The starting design was an antibody Fv set against a bacterial helix-turn-helix domain-containing protein.

Target sequence: MTEHTQNTIQTKKALTVNEASEYTGIGRNNLRKLITWQKIPVIRIGNKILIRSEVLDQFLKKNEGHNLKNKYEVIAV

Starting design: VH: EVQLVQSGPELKKPGASVKVSCKASGYTFTTYEINWVRQAPGQGLEWMGWISTNFGDTTYADDFKGRFVFSLDTSVSTAYLQISSLKAEDTAVYYCERRNNVVNWGQGTLVTVSS VL: DIQVTQSPSSLSASVGDRVTITCITSTDINSLLNWYQQKPGKVPKLLISGKNTLQPGVPSRFSGSGSGTDFTLTISSLQPEDVATYYCLQLKGDTATFGQGTKVEIK

A model of the two together, with the target as the first chain:
């Protein structure tokens, strides 16, 4: 992963699940579960899911010290 | 203000079906899961399960796998509970509950099953 | 299977008494237990989340404690408006289980 790639992703306001996974370090399957558990709000464009980068920043901050694999430990944004 | 308004009371015979509705307002419906909770007359609360309002994924408590089906109509911000093959022991108040960092309850729907 | 044993099933106490209600879970739930109050004829109300976090507007005489498998709701000085049935809710995995409830009455 280069700084150029991270900077490009960080300037995006809305990320796909794959981009959000790279941005946060959370695995894609875990992110999809977090979305299904409605802990992370999303924007839909047809079948596409987008997540605002600001939302991901807030999510990571709120969940310091929490196990993101455990539904009820996760604090919703 | 957040509100969950449920459909009115139902009187049914054994073997029939019922569909309870839970209409949400005051927030974006697809951002918070809906839980269903049952309370038989004079009895305690029973958690039945939840439905994801963004994908429609469901989880049912063990005692509610089978005849109990959660569904959604996101175009009208409404969650549904359908109970098939009604039995007398299904007589209860059924609550919908929006769950997040805080909790909001519907007013409950009494379903009475009697011969 | 997750099992929750709530005790006592009912109690009667005087105004001003300290009241203690206990939930014991079948497995360690890492402090993921909520407490609900249901007054007669009303919908349930969340009092305490995550073992010990008091919800806004809930009187400070209510407190939660415990860890591992043993959890306690305490009312430090019972008031007449506390007549209700109290439920714990065990949260584990993506499921939940209510305790059987404790009916609190005034002598």
């Amino acid at each position: 992963m280069t700084e150029h790639t991270q900077n490009t992703i960080q300037t995006k306001k809305a990320l796909t699940v794959n981009e959000a996974s790279e941005y946060t370090g959370i695995g894609r399957n875990n992110l999809r579960k977090l979305i299904t558990w409605q802990k992370i709000p999303v924007i839909r464009i047809g079948n596409k899911i987008l997540i605002r980068s600001e939302v991901l920043d807030q999510f990571l901050k709120k969940n310091e010290g929490h196990n993101l694999k455990n539904k009820y430990e996760v604090i919703a944004v | 203000e957040v509100q969950l308004v449920q459909s009115g009371p139902e009187l049914k015979k054994p073997g029939a079906s019922v569909k309870v509705s839970c209409k949400a307002s005051g927030y974006t419906f697809t951002t918070y899961e809906i839980n269903w909770v049952r309370q038989a007359p004079g009895q305690g609360l029973e958690w039945m399960g939840w439905i994801s309002t963004n994908f429609g994924d469901t989880t049912y408590a063990d005692d509610f796998k089978g005849r109990f089906v959660f569904s959604l109509d996101t175009s009208v911000s409404t969650a549904y509970l359908q109970i098939s093959s009604l039995k007398a022991e299904d007589t209860a108040v059924y609550y919908c509950e929006r769950r997040n960092n805080v909790v909001n309850w519907g007013q409950g729907t009494l379903v009475t099953v009697s011969s | 299977d997750i099992q929750v044993t709530q005790s006592p099933s009912s109690l009667s106490a005087s105004v001003g008494d300290r009241v203690t209600i206990t939930c014991i879970t079948s497995t360690d739930i890492n402090s993921l237990l909520n407490w609900y109050q249901q007054k007669p004829g009303k919908v349930p109300k969340l009092l305490i989340s995550g073992k010990n976090t008091l919800q806004p507007g809930v009187p400070s005489r209510f407190s939660g404690s415990g860890s591992g498998t043993d959890f306690t709701l305490t009312i430090s000085s019972l008031q007449p408006e506390d007549v209700a049935t109290y439920y714990c809710l065990q949260l584990k995995g993506d499921t939940a289980t209510f305790g059987q409830g404790t009916k609190v009455e005034i002598k």

All structures and binding outcomes here were computational estimates, and none was measured. Numbering runs sequentially along each chain rather than by an antibody scheme. Antibody residues are marked heavy or light, and unmarked residues belong to the target.

Heavy CDR-H1 and CDR-H2 gathered around the end of a target helix, Ile35 to Trp37, and the loop residue Gln38, with CDR-H2 extending to the strand residues Arg44 and Ile49. CDR-H3 reached Ala76 near the C-terminus, while the light chain met a short helix at Tyr72 and Glu73. Each round modified the reference, meaning the best design so far, initially this one.

## Round 1: Heavy T53Y

Heavy Thr53, in CDR-H2, made backbone and side-chain hydrogen bonds with Gln38. For binding, T53Y was predicted to be detrimental, and it was dropped. The variant could not be placed reliably, perhaps because tyrosine's hydroxyl lies too far out to replace threonine's.

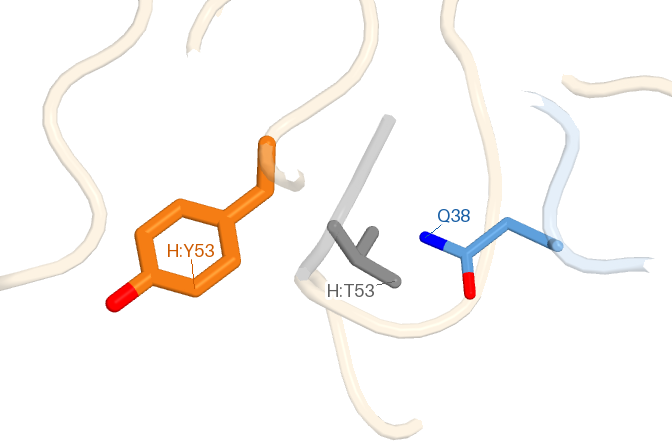
Heavy T53Y beside Gln38, with the old side chain gray, the new one orange and target residues blue, as in all close-ups. Dashes in these pictures mark polar contacts in a single prediction; the text goes by what most predictions agree on, which may be fewer bonds.

## Round 2: Heavy Y32L and S52L, light A96V

Heavy Tyr32 grazed Gln38, heavy Ser52 rested on Thr36, and light Ala96 brushed Tyr72. This form was predicted to perform far worse than the reference and was discarded. No dependable pose emerged, so the loss could not be traced to any one substitution.

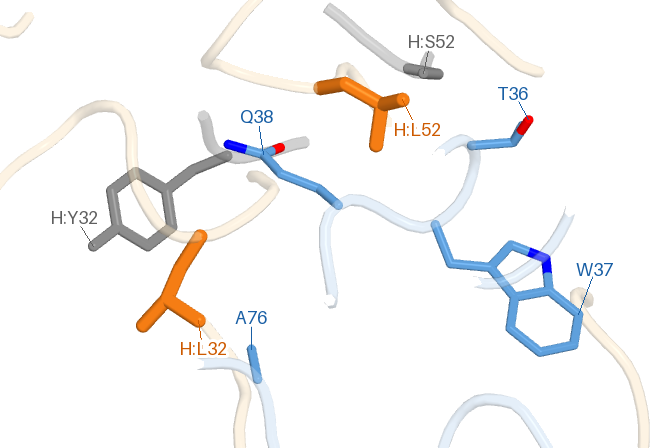
Heavy S52L and Y32L with Thr36, Trp37, Gln38 and Ala76.

## Round 3: Light L32A

Light Leu32, in CDR-L1, lay against Tyr72 and Glu73. Predicted binding after L32A was reduced, and leucine stayed. Alanine, probably too short, kept no steady contact. Light Asp94 gained a hydrogen bond to Trp37, but heavy-chain contacts with Ile35, Thr36 and Lys71 were lost, suggesting a wider shift.

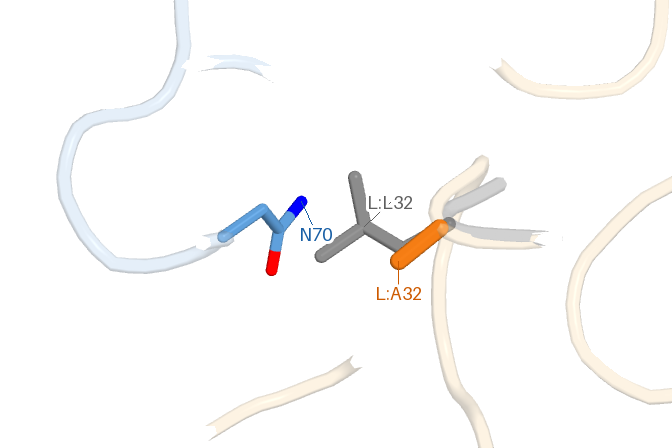
Light L32A near Asn70, with the old binder laid onto the new pose.

## Round 4: Light L32P

The same leucine, packed on Tyr72 and Glu73, became proline. Engagement was expected to be roughly preserved, and the reference stood. Proline still touched Tyr72, though not Glu73, suggesting that the aromatic contact mattered more.

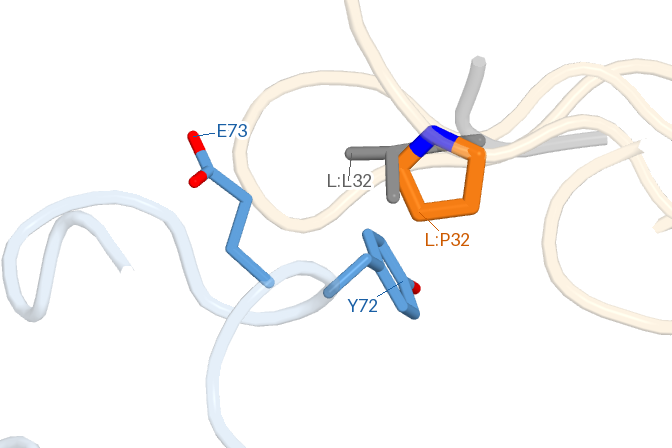
Light L32P with Tyr72 and Glu73.

## Round 5: Heavy E33M

Heavy Glu33, in CDR-H1, formed a salt bridge with Lys71 and a backbone hydrogen bond to Gln38. E33M was computed to be detrimental to binding and was not kept. The pose became uncertain, plausibly because methionine offers similar length but no charge to pair with lysine.

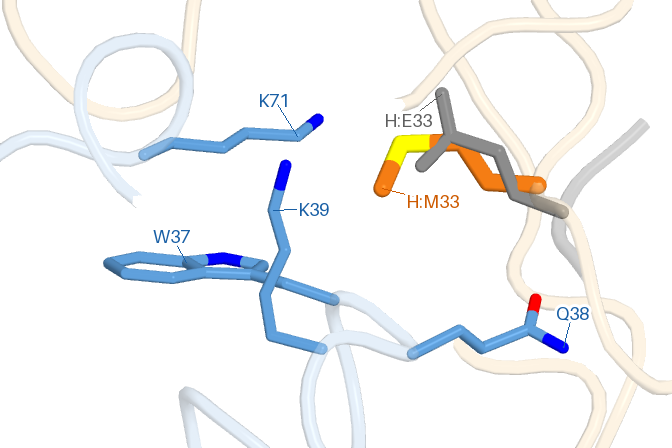
Heavy E33M with Trp37, Gln38, Lys39 and Lys71.

## Round 6: Heavy T53H

Histidine replaced heavy Thr53, the hydrogen-bonding partner of Gln38. The T53H form fared far worse than the reference in the predictions and was set aside, with no credible pose. Like tyrosine, histidine can hydrogen-bond, so ring bulk was the likelier difficulty.

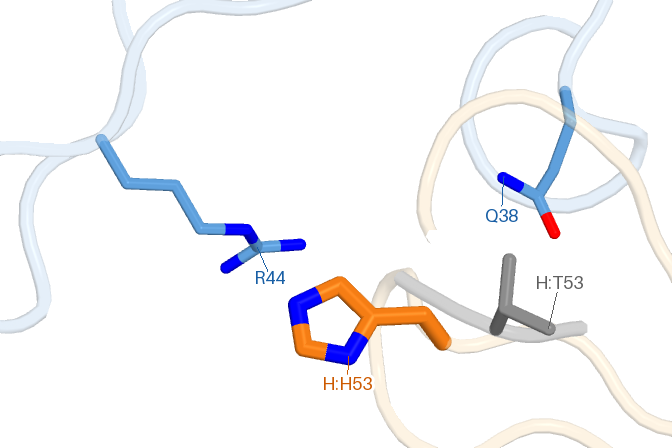
Heavy T53H with Gln38 and Arg44.

## Round 7: Heavy E33D

Heavy Glu33, paired with Lys71 and bonded to Gln38, was shortened by one methylene. Modelled binding after E33D was greatly reduced, and glutamate remained. No trustworthy pose was found. Taken with the methionine result, this suggested that the salt bridge needed reach as well as charge.

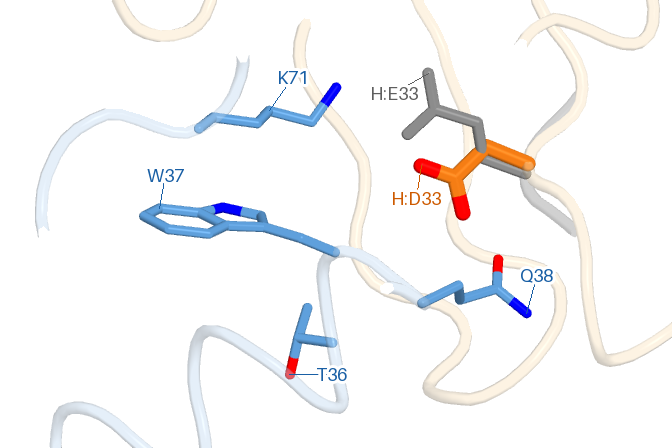
Heavy E33D with Thr36, Trp37, Gln38 and Lys71, the variant laid onto the earlier pose.

## Round 8: Heavy S52L and F55L, light L91F

Heavy Ser52 touched Thr36, heavy Phe55 lay across Ile35, Arg44 and Ile49, and light Leu91 met Tyr72. With these substitutions, engagement was expected to be impaired, and none was retained.

Heavy Leu52 reached Thr36 and Trp37, and light Phe91 kept Tyr72, but heavy Leu55 found no stable partner. Heavy Asn54 traded its backbone bond with Arg44 for a bond to the Thr36 backbone, while heavy Trp50 left Trp37 and heavy Asp57 left Thr36. Losing the phenyl ring may have contributed, though its effect was not isolated.

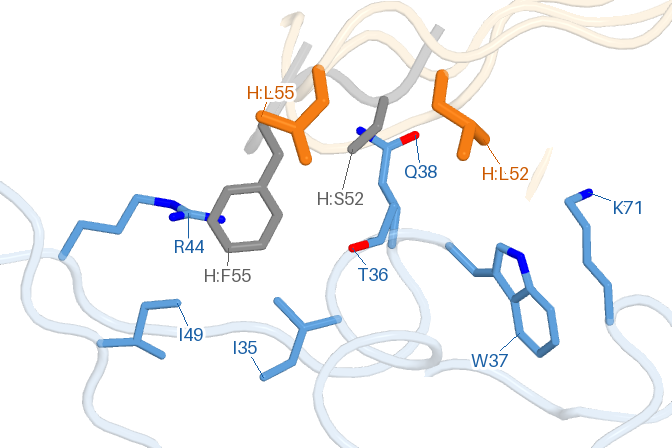
Heavy S52L and F55L with Ile35, Thr36, Trp37, Arg44 and Ile49.

## Round 9: Light G93R

Light Gly93, in CDR-L3, only skimmed Lys71 and Tyr72. For binding, G93R was predicted to be neutral, and it was not adopted. Arginine made a backbone-to-backbone hydrogen bond with Lys71, but its side chain apparently added little.

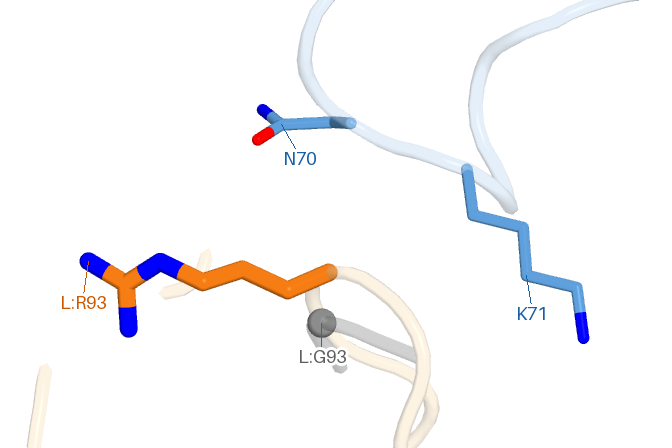
Light G93R with Asn70 and Lys71.

## Round 10: Heavy W50E and N54Y, light N30Y

Heavy Trp50 packed against Trp37 and Lys71. Heavy Asn54 touched Gln38 and hydrogen-bonded to Arg44 and the Ile35 backbone, while light Asn30 bonded to Glu73. This form was computed to perform far worse than the reference and was abandoned. Its placement was unresolved, possibly because a broad aromatic surface and short polar partners disappeared together.

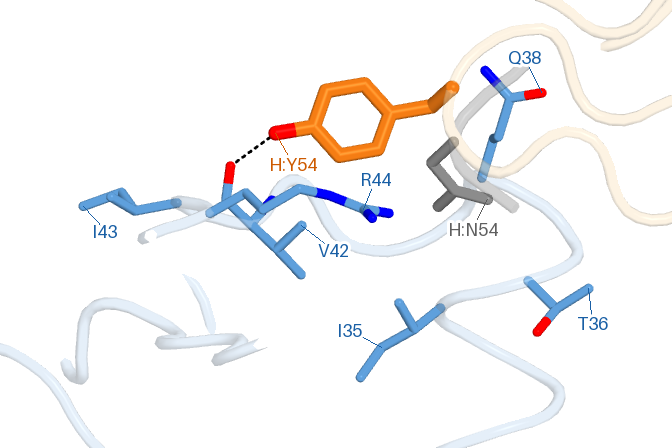
Heavy N54Y with Ile35, Thr36, Gln38, Val42 and Arg44.

## Round 11: Heavy T53Y and N54E, light D94Y

Heavy Thr53 bonded to Gln38, heavy Asn54 bridged Ile35 and Arg44, and the light Asp94 backbone bonded to Tyr72. Predicted binding fell sharply, leaving no convincing pose, and the reference was unchanged. T53Y had been unfavorable alone; the shares of the other substitutions could not be separated.

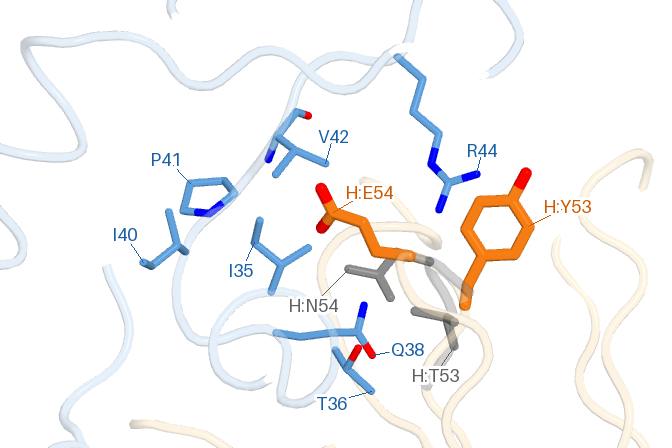
Heavy N54E and T53Y with Ile35, Gln38, Val42 and Arg44, the variant laid onto the earlier pose.

## Round 12: Heavy F55D

Heavy Phe55, in CDR-H2, covered Ile35, Arg44 and Ile49. With F55D, engagement was expected to be severely impaired, so phenylalanine stayed. The complex could not be modelled with confidence. Although aspartate might pair with arginine, this patch seemed to need a broad nonpolar face more.

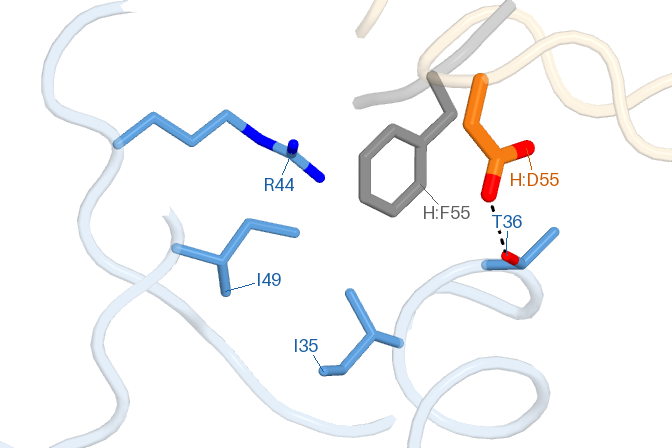
Heavy F55D with Ile35, Thr36, Arg44 and Ile49.

## Round 13: Heavy D57I

Heavy Asp57, also in CDR-H2, rested against Thr36. For binding, D57I was predicted to be beneficial, and the variant became the reference. Isoleucine touched the same residue, so the contacts alone did not explain the gain. A hydrocarbon may have suited threonine's methyl group while avoiding the cost of partly burying a charge.

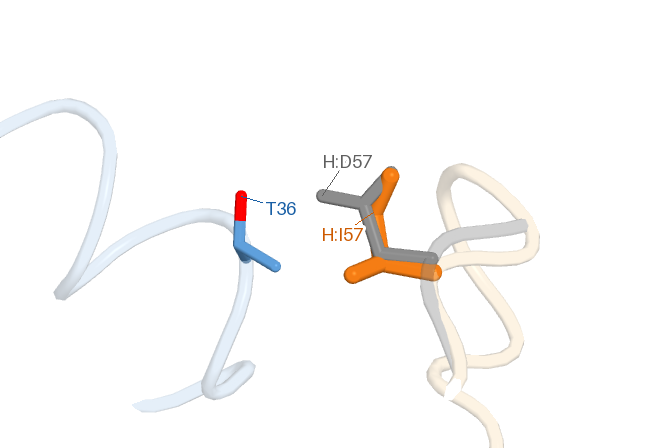
Heavy D57I with Thr36.

## Round 14: Heavy I51T and N101E, light K92F

Heavy Ile51 grazed Gln38, heavy Asn101 hydrogen-bonded to the Ala76 backbone, and light Lys92 brushed Tyr72. This form was predicted to perform worse than the reference and was not pursued.

Heavy Thr51 stayed marginal, light Phe92 met Asn70, and heavy Glu33 and heavy Arg99 gained contacts with Tyr72. However, heavy Glu101 merely skimmed Ile75, and heavy Asn100 lost hydrogen bonds to Gln38 and Lys39. The loosening of CDR-H3 may have outweighed the additions.

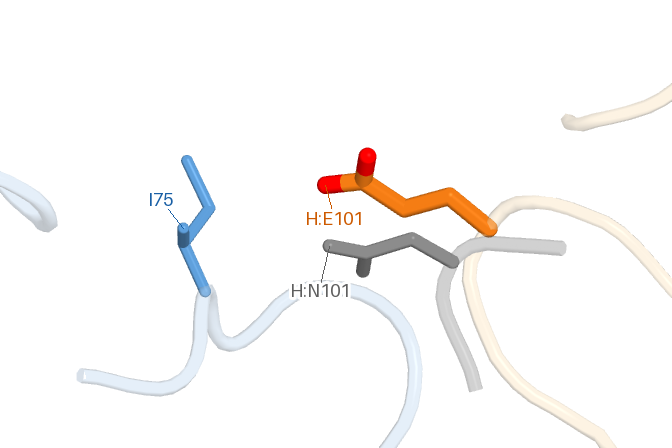
Heavy N101E near Ile75, with the old binder laid onto the new pose.

## Round 15: Heavy E33H and N54L, light G93Q

Heavy Glu33 paired with Lys71, heavy Asn54 linked Ile35 and Arg44, and light Gly93 lay at the edge of Lys71 and Tyr72. Computed binding was greatly reduced, and these substitutions were dropped. No reliable pose remained. Losing the salt bridge fitted the earlier glutamate results, but was only one possible cause.

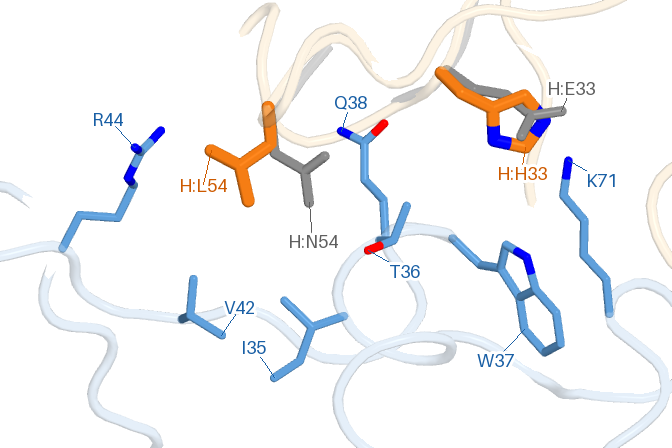
Heavy N54L and E33H with Ile35, Gln38, Arg44 and Lys71.

## Round 16: Heavy S52N

In the reference carrying heavy D57I, heavy Ser52 only lightly touched Thr36 and Gln38. With S52N, engagement was expected to be enhanced, and the substitution was carried forward.

Asparagine hydrogen-bonded to the Thr36 backbone and packed against Gln38. Carbonyls at a helix end often lack partners, and the longer amide probably reached one that serine could not. Heavy Phe55 gained Val42 and light Thr95 made a backbone bond to Tyr72, although heavy Asn54 released Ile35 and Gln38.

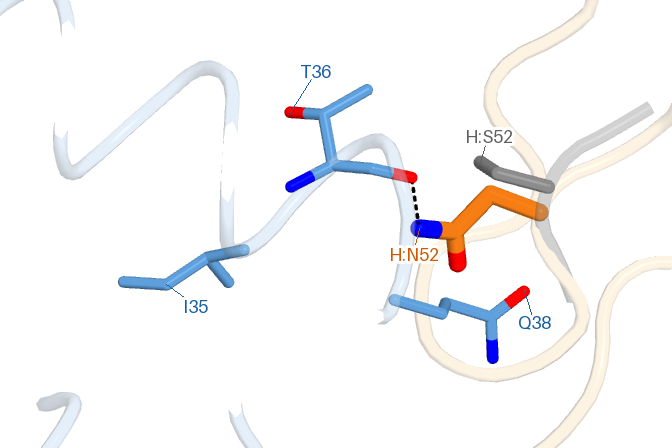
Heavy S52N with Ile35, Thr36 and Gln38.

## Round 17: Heavy T30S, T31R and Y32R

In CDR-H1, heavy Thr30 bonded to Gln38 through its backbone, while heavy Thr31 and heavy Tyr32 hardly reached that residue. Together the substitutions were predicted to benefit binding, and all entered the reference.

Heavy Ser30 kept the backbone bond. Both arginines hydrogen-bonded to the Val77 backbone, and heavy Arg31 also lay against Pro41. Long, positive side chains plausibly suited the target's C-terminus, though no substitution could be credited individually.

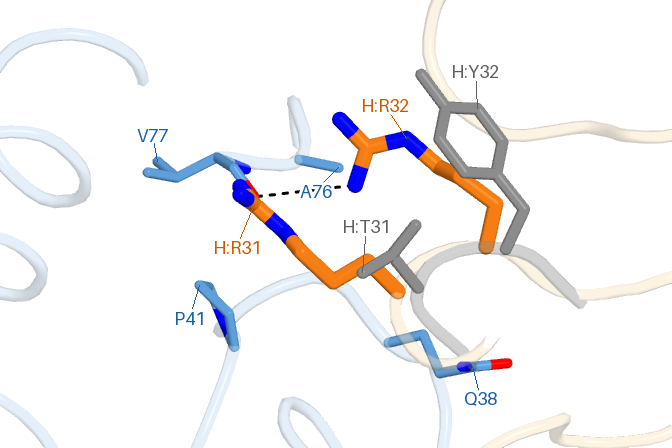
Heavy T31R and Y32R with Gln38, Pro41, Ala76 and Val77.

## Round 18: Heavy F55H

Heavy Phe55 now packed against Val42, Arg44 and Ile49. The F55H form was predicted to perform far worse than the reference and was discarded.

Histidine only grazed Arg44. Heavy Asn54 lost its backbone bond there, and heavy Trp50 and heavy Ile57 left Thr36, despite new contacts at Tyr72 and Asn70. As with aspartate, a smaller, more polar side chain apparently could not cover this patch.

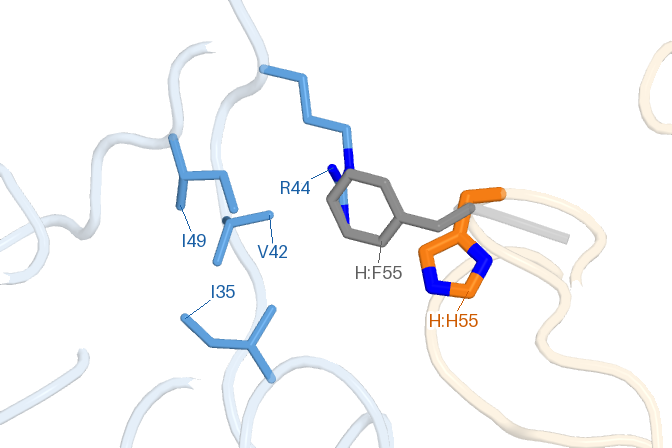
Heavy F55H with Ile35, Val42, Arg44 and Ile49.

## What the predictions favored

The best design came from round 17 and carried heavy T30S, T31R, Y32R, S52N and D57I. It was predicted to bind far better than the start, with a confidently modelled interface.

Final design: VH: EVQLVQSGPELKKPGASVKVSCKASGYTFSRREINWVRQAPGQGLEWMGWINTNFGITTYADDFKGRFVFSLDTSVSTAYLQISSLKAEDTAVYYCERRNNVVNWGQGTLVTVSS VL: DIQVTQSPSSLSASVGDRVTITCITSTDINSLLNWYQQKPGKVPKLLISGKNTLQPGVPSRFSGSGSGTDFTLTISSLQPEDVATYYCLQLKGDTATFGQGTKVEIK

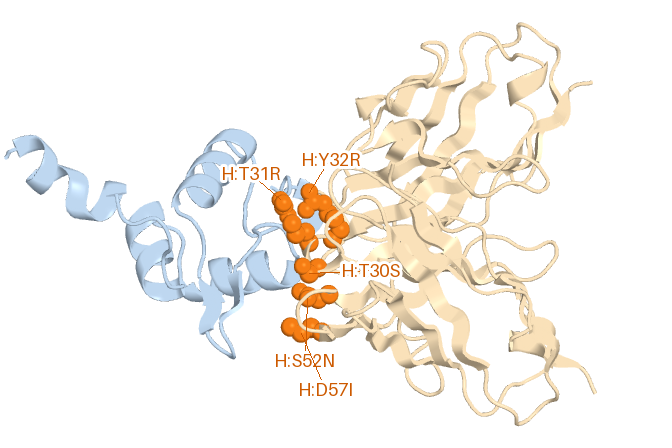
The final complex, with the target pale blue, the binder pale orange and side chains differing from the start shown as orange spheres.

The predictions favored compact polar residues around Thr36 and Gln38, namely heavy Asn52 and heavy Thr53, and the full reach of heavy Glu33 toward Lys71. They favored nonpolar cover from heavy Phe55 over Val42, Arg44 and Ile49, from heavy Ile57 on Thr36, and from leucine or proline at light 32 against Tyr72. Arginines at heavy 31 and 32, reaching Val77, were supported as part of a group. Heavy Trp50 on Trp37, heavy Asn54 at Arg44, and heavy Asn100 and heavy Asn101 near Lys39 and Ala76 also carried the interface, but were never tested singly.

The models disfavored bulky rings at heavy 53, a shorter or uncharged residue at heavy 33, small polar residues at heavy 55, and trimming light 32 to alanine.